The target was 60S acidic ribosomal protein P3 from Magnoliopsida.

Target sequence: MGVYTFVCRSSGDEWTAKQLKGELEASAATPYELQRRLVAAASAADSAAGVQSSFAMVSPSSAVFQVRLLPIPSPP

Starting minibinder sequence: SREEELEAIKALLEYAIKELPPLKEMLNVLRFIFKNYPIDDVKEAMKKMPVEDKELAEVFEELIGAKTREEGLEIVDRWYAQQ

Every structure and effect on binding described here was predicted computationally, and none was measured.

The first variant, Ala11Asp, outperformed the starting design in silico. In the binder's first helix, Ala11 had rested against target Leu20 and Lys21. Aspartate gave up the Leu20 contact but stayed against Lys21 and formed a salt bridge with it, a charge pairing that probably explained the gain. Elsewhere, binder Tyr37 settled against target Arg68, and binder Lys10 came near the like-charged target Lys21. This variant became the current lead.

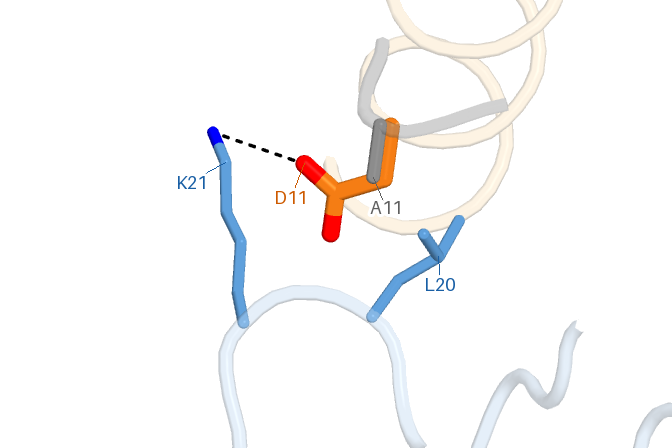
Ala11Asp beside target Leu20 and Lys21, with the old side chain in gray, the new one in orange and target residues in blue. Dashes in these pictures mark polar contacts in a single prediction; the description keeps to bonds found in a majority of the models.

Glu25Tyr was predicted to be tolerated, without improving on the current lead. Glu25, in the second helix, had lain against target Val58 and Ser59. Tyrosine kept both contacts and reached target Pro60, while binder Tyr15 lost a hydrogen bond to target Arg9. The gain and loss may have cancelled out, and the mutation was not kept.

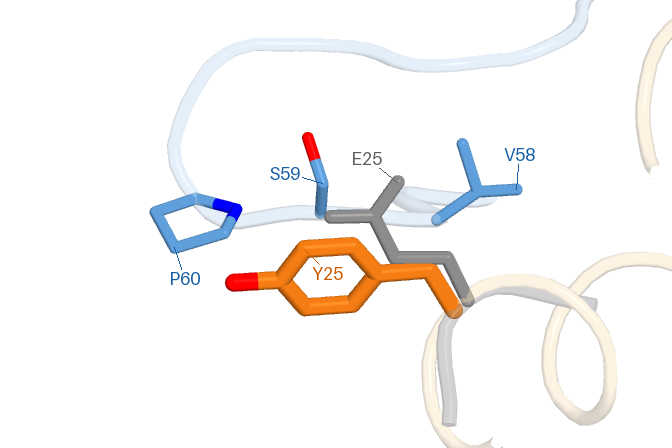
Glu25Tyr with target Val58, Ser59 and Pro60.

Tyr15Leu underperformed severely in silico and was dropped. From the first helix, Tyr15 had covered target Val7 and Leu20 and hydrogen-bonded to target Arg9. With leucine there, the binder could not be placed reliably on the target. Leucine is hydrophobic but has neither the ring nor the hydroxyl, so either or both may have mattered.

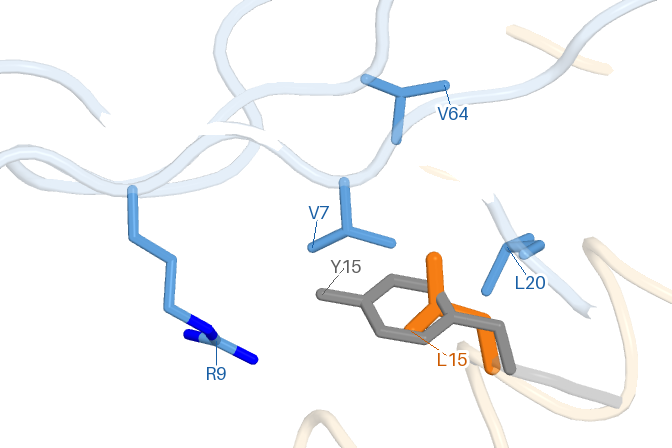
Tyr15Leu with target Val7, Arg9, Leu20 and Val64.

Glu5Asp was predicted to be advantageous. Both acids at this first-helix position formed a salt bridge with target Arg68, although that arginine now lost its backbone hydrogen bond with binder Asn36 and its contact with binder Tyr37. The shorter, less flexible aspartate may have held the charge in a better place, but the contacts alone did not explain the gain. The current lead became Glu5Asp+Ala11Asp.

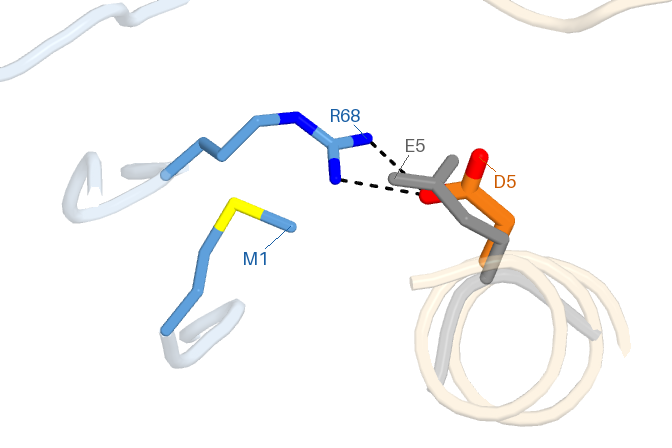
Glu5Asp near target Met1 and Arg68.

For Leu12Tyr, the predicted effect was severely damaging. Leu12, in the first helix, had nestled against target Thr5 and Val64, both on strands, and the variant gave no dependable bound arrangement. A larger, rigid ring with a polar tip probably fitted poorly into a space that suited an aliphatic side chain. Leucine was retained.

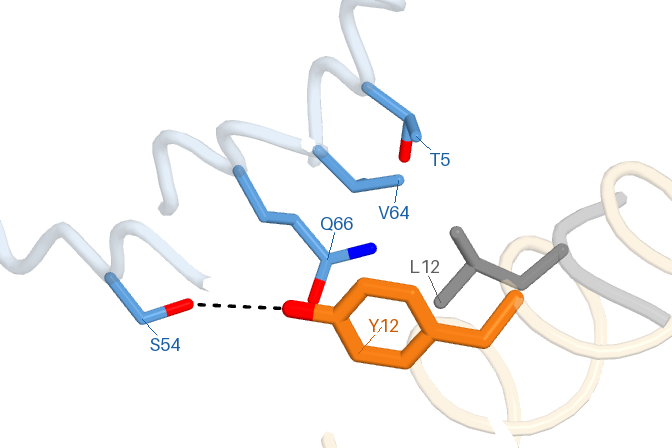
Leu12Tyr with target Thr5, Ser54, Val64 and Gln66.

Glu4Asp performed about as well as the current lead in silico and was not carried forward. Near the start of the first helix, either acid only grazed target Met1, Gly2 and Val3. With the charge preserved and so little contact involved, there was probably little for the shortening to change.

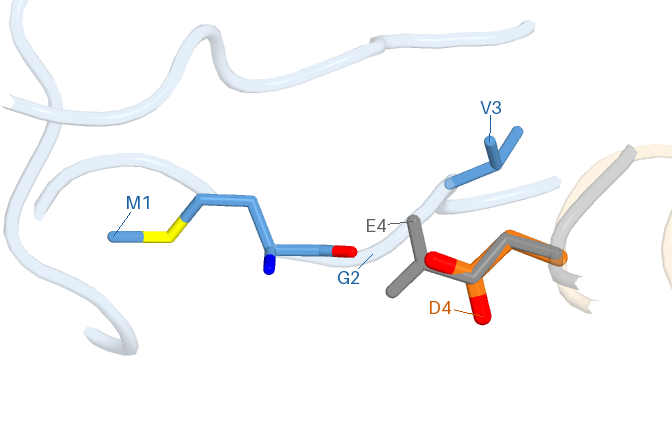
Glu4Asp alongside target Met1, Gly2 and Val3.

Glu25Asp was predicted to be neutral. The shorter side chain still met target Val58 but no longer reached target Ser59. Together with the tyrosine variant, this suggested that position 25 was permissive and that its Ser59 contact contributed little. The current lead kept its glutamate.

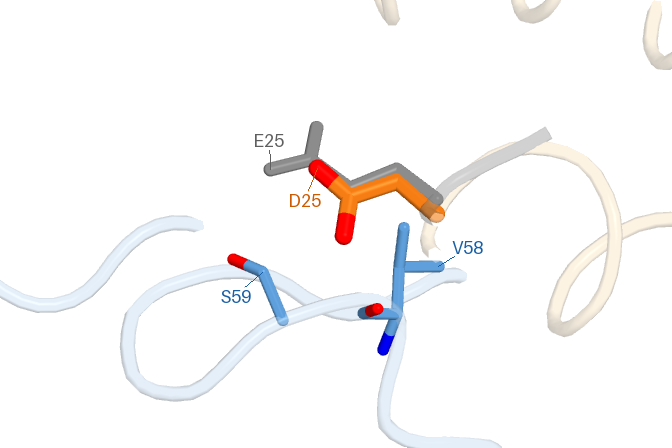
Glu25Asp with target Val58 and Ser59.

Asp5Met underperformed the current lead by a wide margin in silico. Methionine lost the salt bridge to target Arg68 and found no lasting partner in its place. Binder Phe32 also lost contact with target Phe55, and the return of the backbone hydrogen bond between binder Asn36 and target Arg68 did not compensate. Since both acids had paired with the arginine, negative charge appeared to be what position 5 needed, and Asp5 stayed.

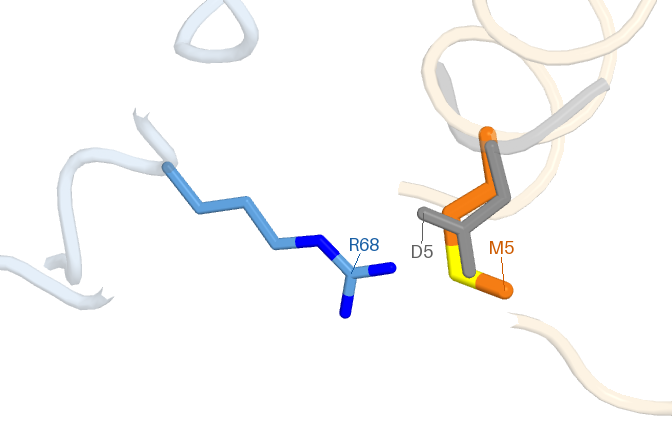
Asp5Met and target Arg68.

Asn28Arg made no appreciable difference in the predictions and was set aside. Asn28, in the second helix, had both touched target Val58 and hydrogen-bonded to its backbone. Arginine kept only the packing, so either the hydrogen bond was worth little or the longer side chain made up for it.

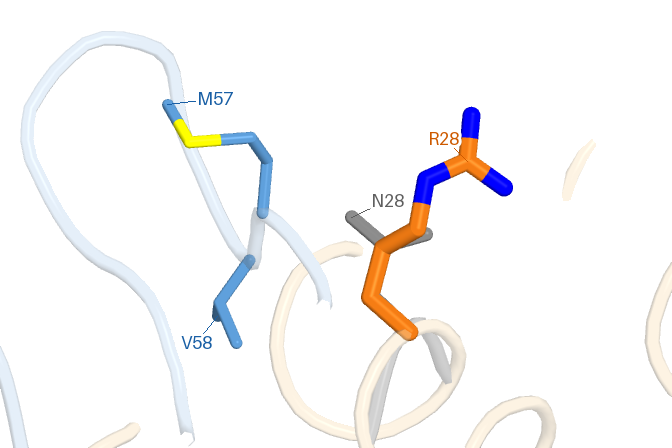
Asn28Arg beside target Met57 and Val58.

Asn36Thr was predicted to be damaging. At the end of the second helix, Asn36 had made a hydrogen bond to target Ser54, whereas threonine merely brushed target Gln66. Threonine can also form hydrogen bonds, but its hydroxyl sits closer to the backbone than asparagine's amide and probably could not span the gap. The current lead was unchanged.

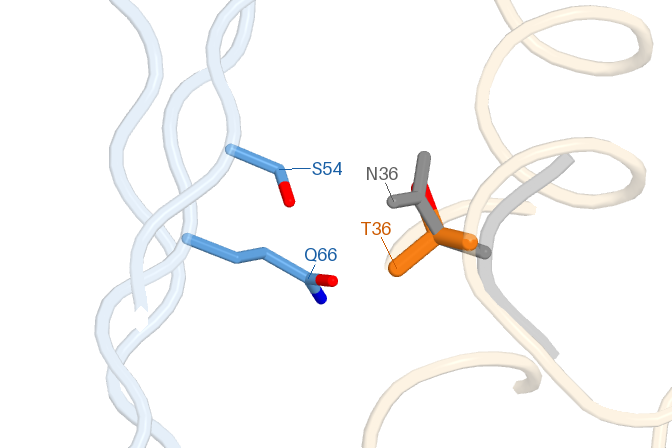
Asn36Thr with target Ser54 and Gln66.

Tyr37Thr was tolerated in silico, finishing about level with the current lead, and was not adopted. In the loop after the second helix, Tyr37 had leaned on target Gln66 and hydrogen-bonded to it. Threonine lost both interactions and made only glancing contact with target Arg68, while binder Leu12 traded target Val64 for target Leu20. The tyrosine's hold on Gln66 therefore seemed dispensable, at least with this small polar replacement.

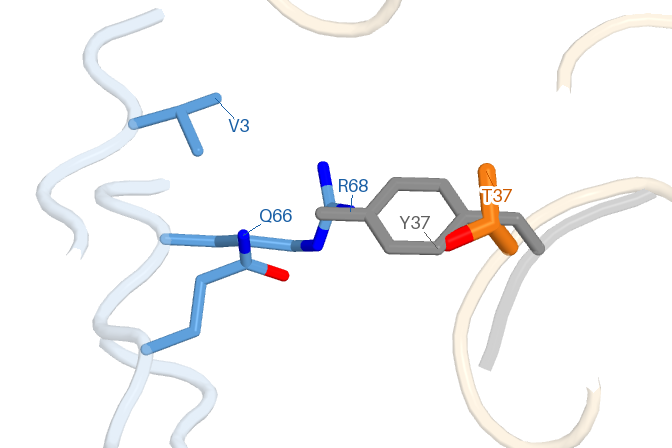
Tyr37Thr with target Val3, Gln66 and Arg68.

Asn28Met neither outperformed nor underperformed the current lead in silico. Like arginine, methionine lay against target Val58 without the hydrogen bond to its backbone. The binder's own Leu20, in a loop, also lost touch with that valine. Three quite different side chains had now served similarly at position 28, suggesting that simple contact was enough. Asparagine remained.

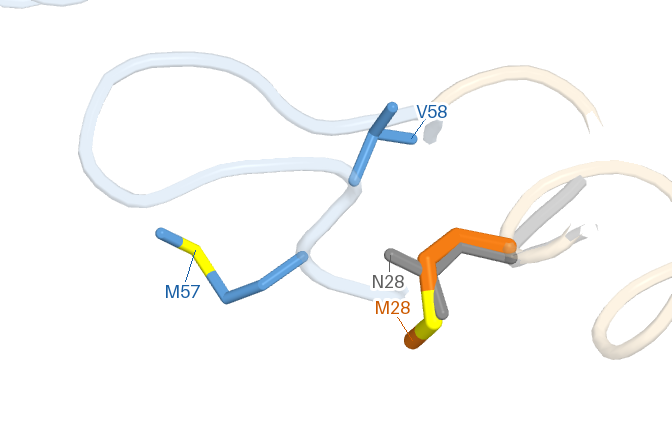
Asn28Met next to target Met57 and Val58.

Leu12His was predicted to be highly damaging and was rejected. Where leucine had fitted against target Thr5 and Val64, histidine left the complex without a trustworthy modelled structure. As with tyrosine, a flat ring bearing polar atoms seemed a poor substitute for a branched hydrocarbon on this patch.

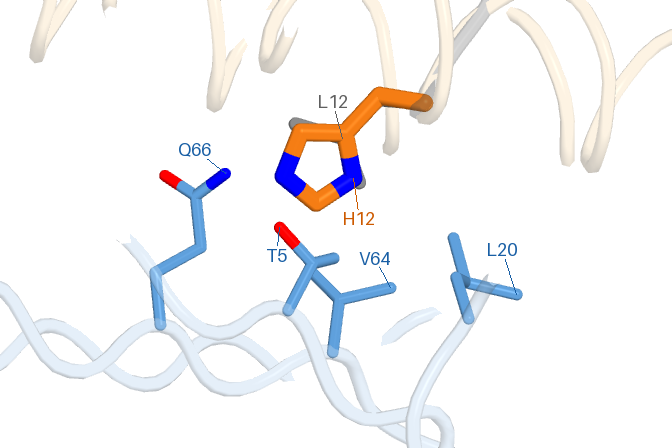
Leu12His, superimposed on the earlier design's pose, with target Thr5, Leu20, Val64 and Gln66.

With Val29Met, predicted binding was essentially unchanged. Valine in the second helix had touched target Val58, and the longer methionine extended to target Val64 as well. However, binder Ala8, Leu12 and Glu25 lost their respective contacts with target Val3, Val64 and Val58. The extra bulk apparently redistributed the packing without improving it, and Val29 was kept.

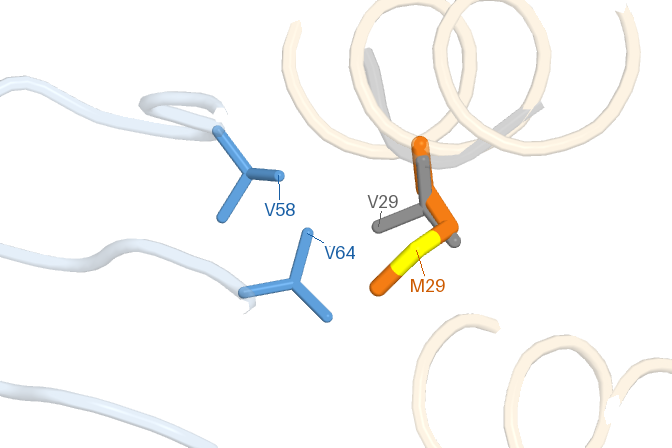
Val29Met with target Val58 and Val64.

Tyr37Ile greatly underperformed in silico and was discarded. Tyrosine had packed against and hydrogen-bonded to target Gln66, while the isoleucine variant had no reliably predicted binding mode. Losing those interactions could not be the whole explanation, because threonine had lost them harmlessly. Both replacements are beta-branched, so isoleucine's greater bulk or lack of a polar group may have been responsible, though the contacts did not settle this.

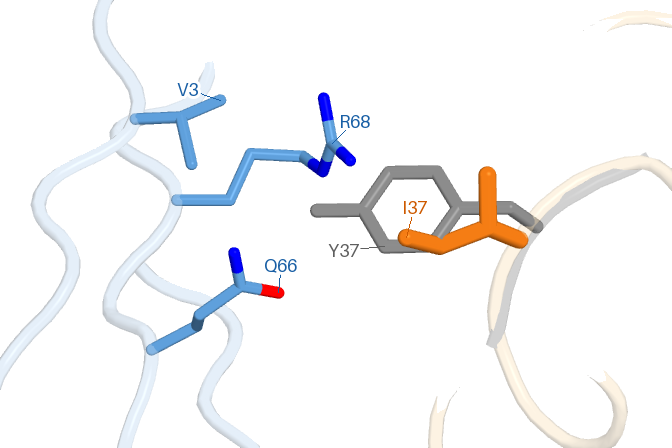
Tyr37Ile, superimposed on the earlier design's pose, with target Val3, Gln66 and Arg68.

Tyr37His outperformed the current lead in silico. Histidine preserved the hydrogen bond to target Gln66 without tyrosine's packing against it. Elsewhere, binder Asp11 and Leu12 both gained contact with target Leu20, and binder Asn36 recovered its backbone hydrogen bond with target Arg68. The smaller polar ring may have let the binder seat itself more closely while keeping its link to Gln66. The mutation was carried forward.

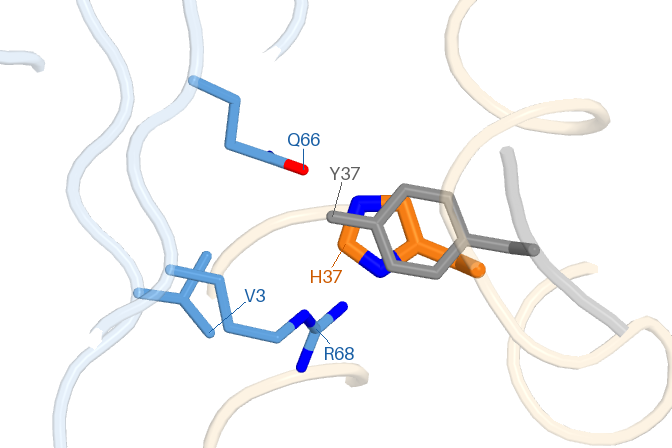
Tyr37His with target Val3, Gln66 and Arg68.

The best design overall was Glu5Asp+Ala11Asp+Tyr37His, which far outperformed the starting design in silico and had a confidently predicted interface.

Final sequence: SREEDLEAIKDLLEYAIKELPPLKEMLNVLRFIFKNHPIDDVKEAMKKMPVEDKELAEVFEELIGAKTREEGLEIVDRWYAQQ

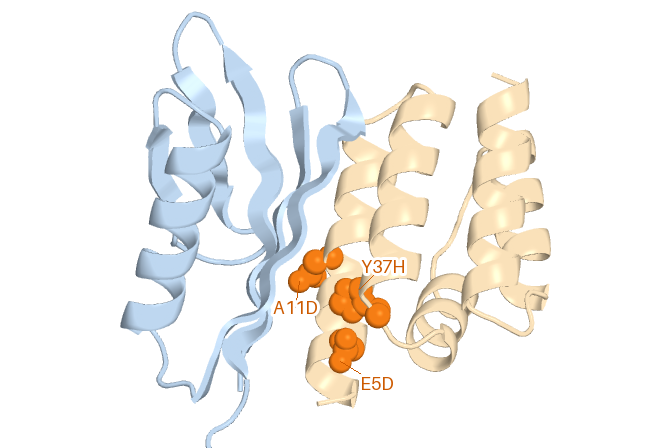
The whole final complex, with the target in pale blue, the binder in pale orange and the side chains of Glu5Asp+Ala11Asp+Tyr37His as orange spheres.

Against this target, the predictions favored a hydrophobic center flanked by acids that met the target's basic residues. Binder position 5 did best with aspartate opposite target Arg68, and aspartate at position 11 joined binder Glu14 in pairing with target Lys21. In the center, the preferred side chains were leucine at 12, against target Thr5, Leu20 and Val64, and tyrosine at 15, against target Val7, Arg9 and Leu20. Binder Phe32 lay across target Ser54, Phe55, Ala56, Val64 and Gln66, although neither it nor Glu14 was varied. Around the end of the second helix, the predictions favored polar side chains: asparagine at 36 for target Ser54 and histidine at 37 for target Gln66.

Binder positions 4, 25, 28 and 29 accepted the replacements tried but gained nothing from them. The changes to avoid, according to the predictions, were removing the charge at 5, putting a polar aromatic ring at 12, exchanging the tyrosine at 15 for leucine, shortening 36 to threonine and placing isoleucine at 37.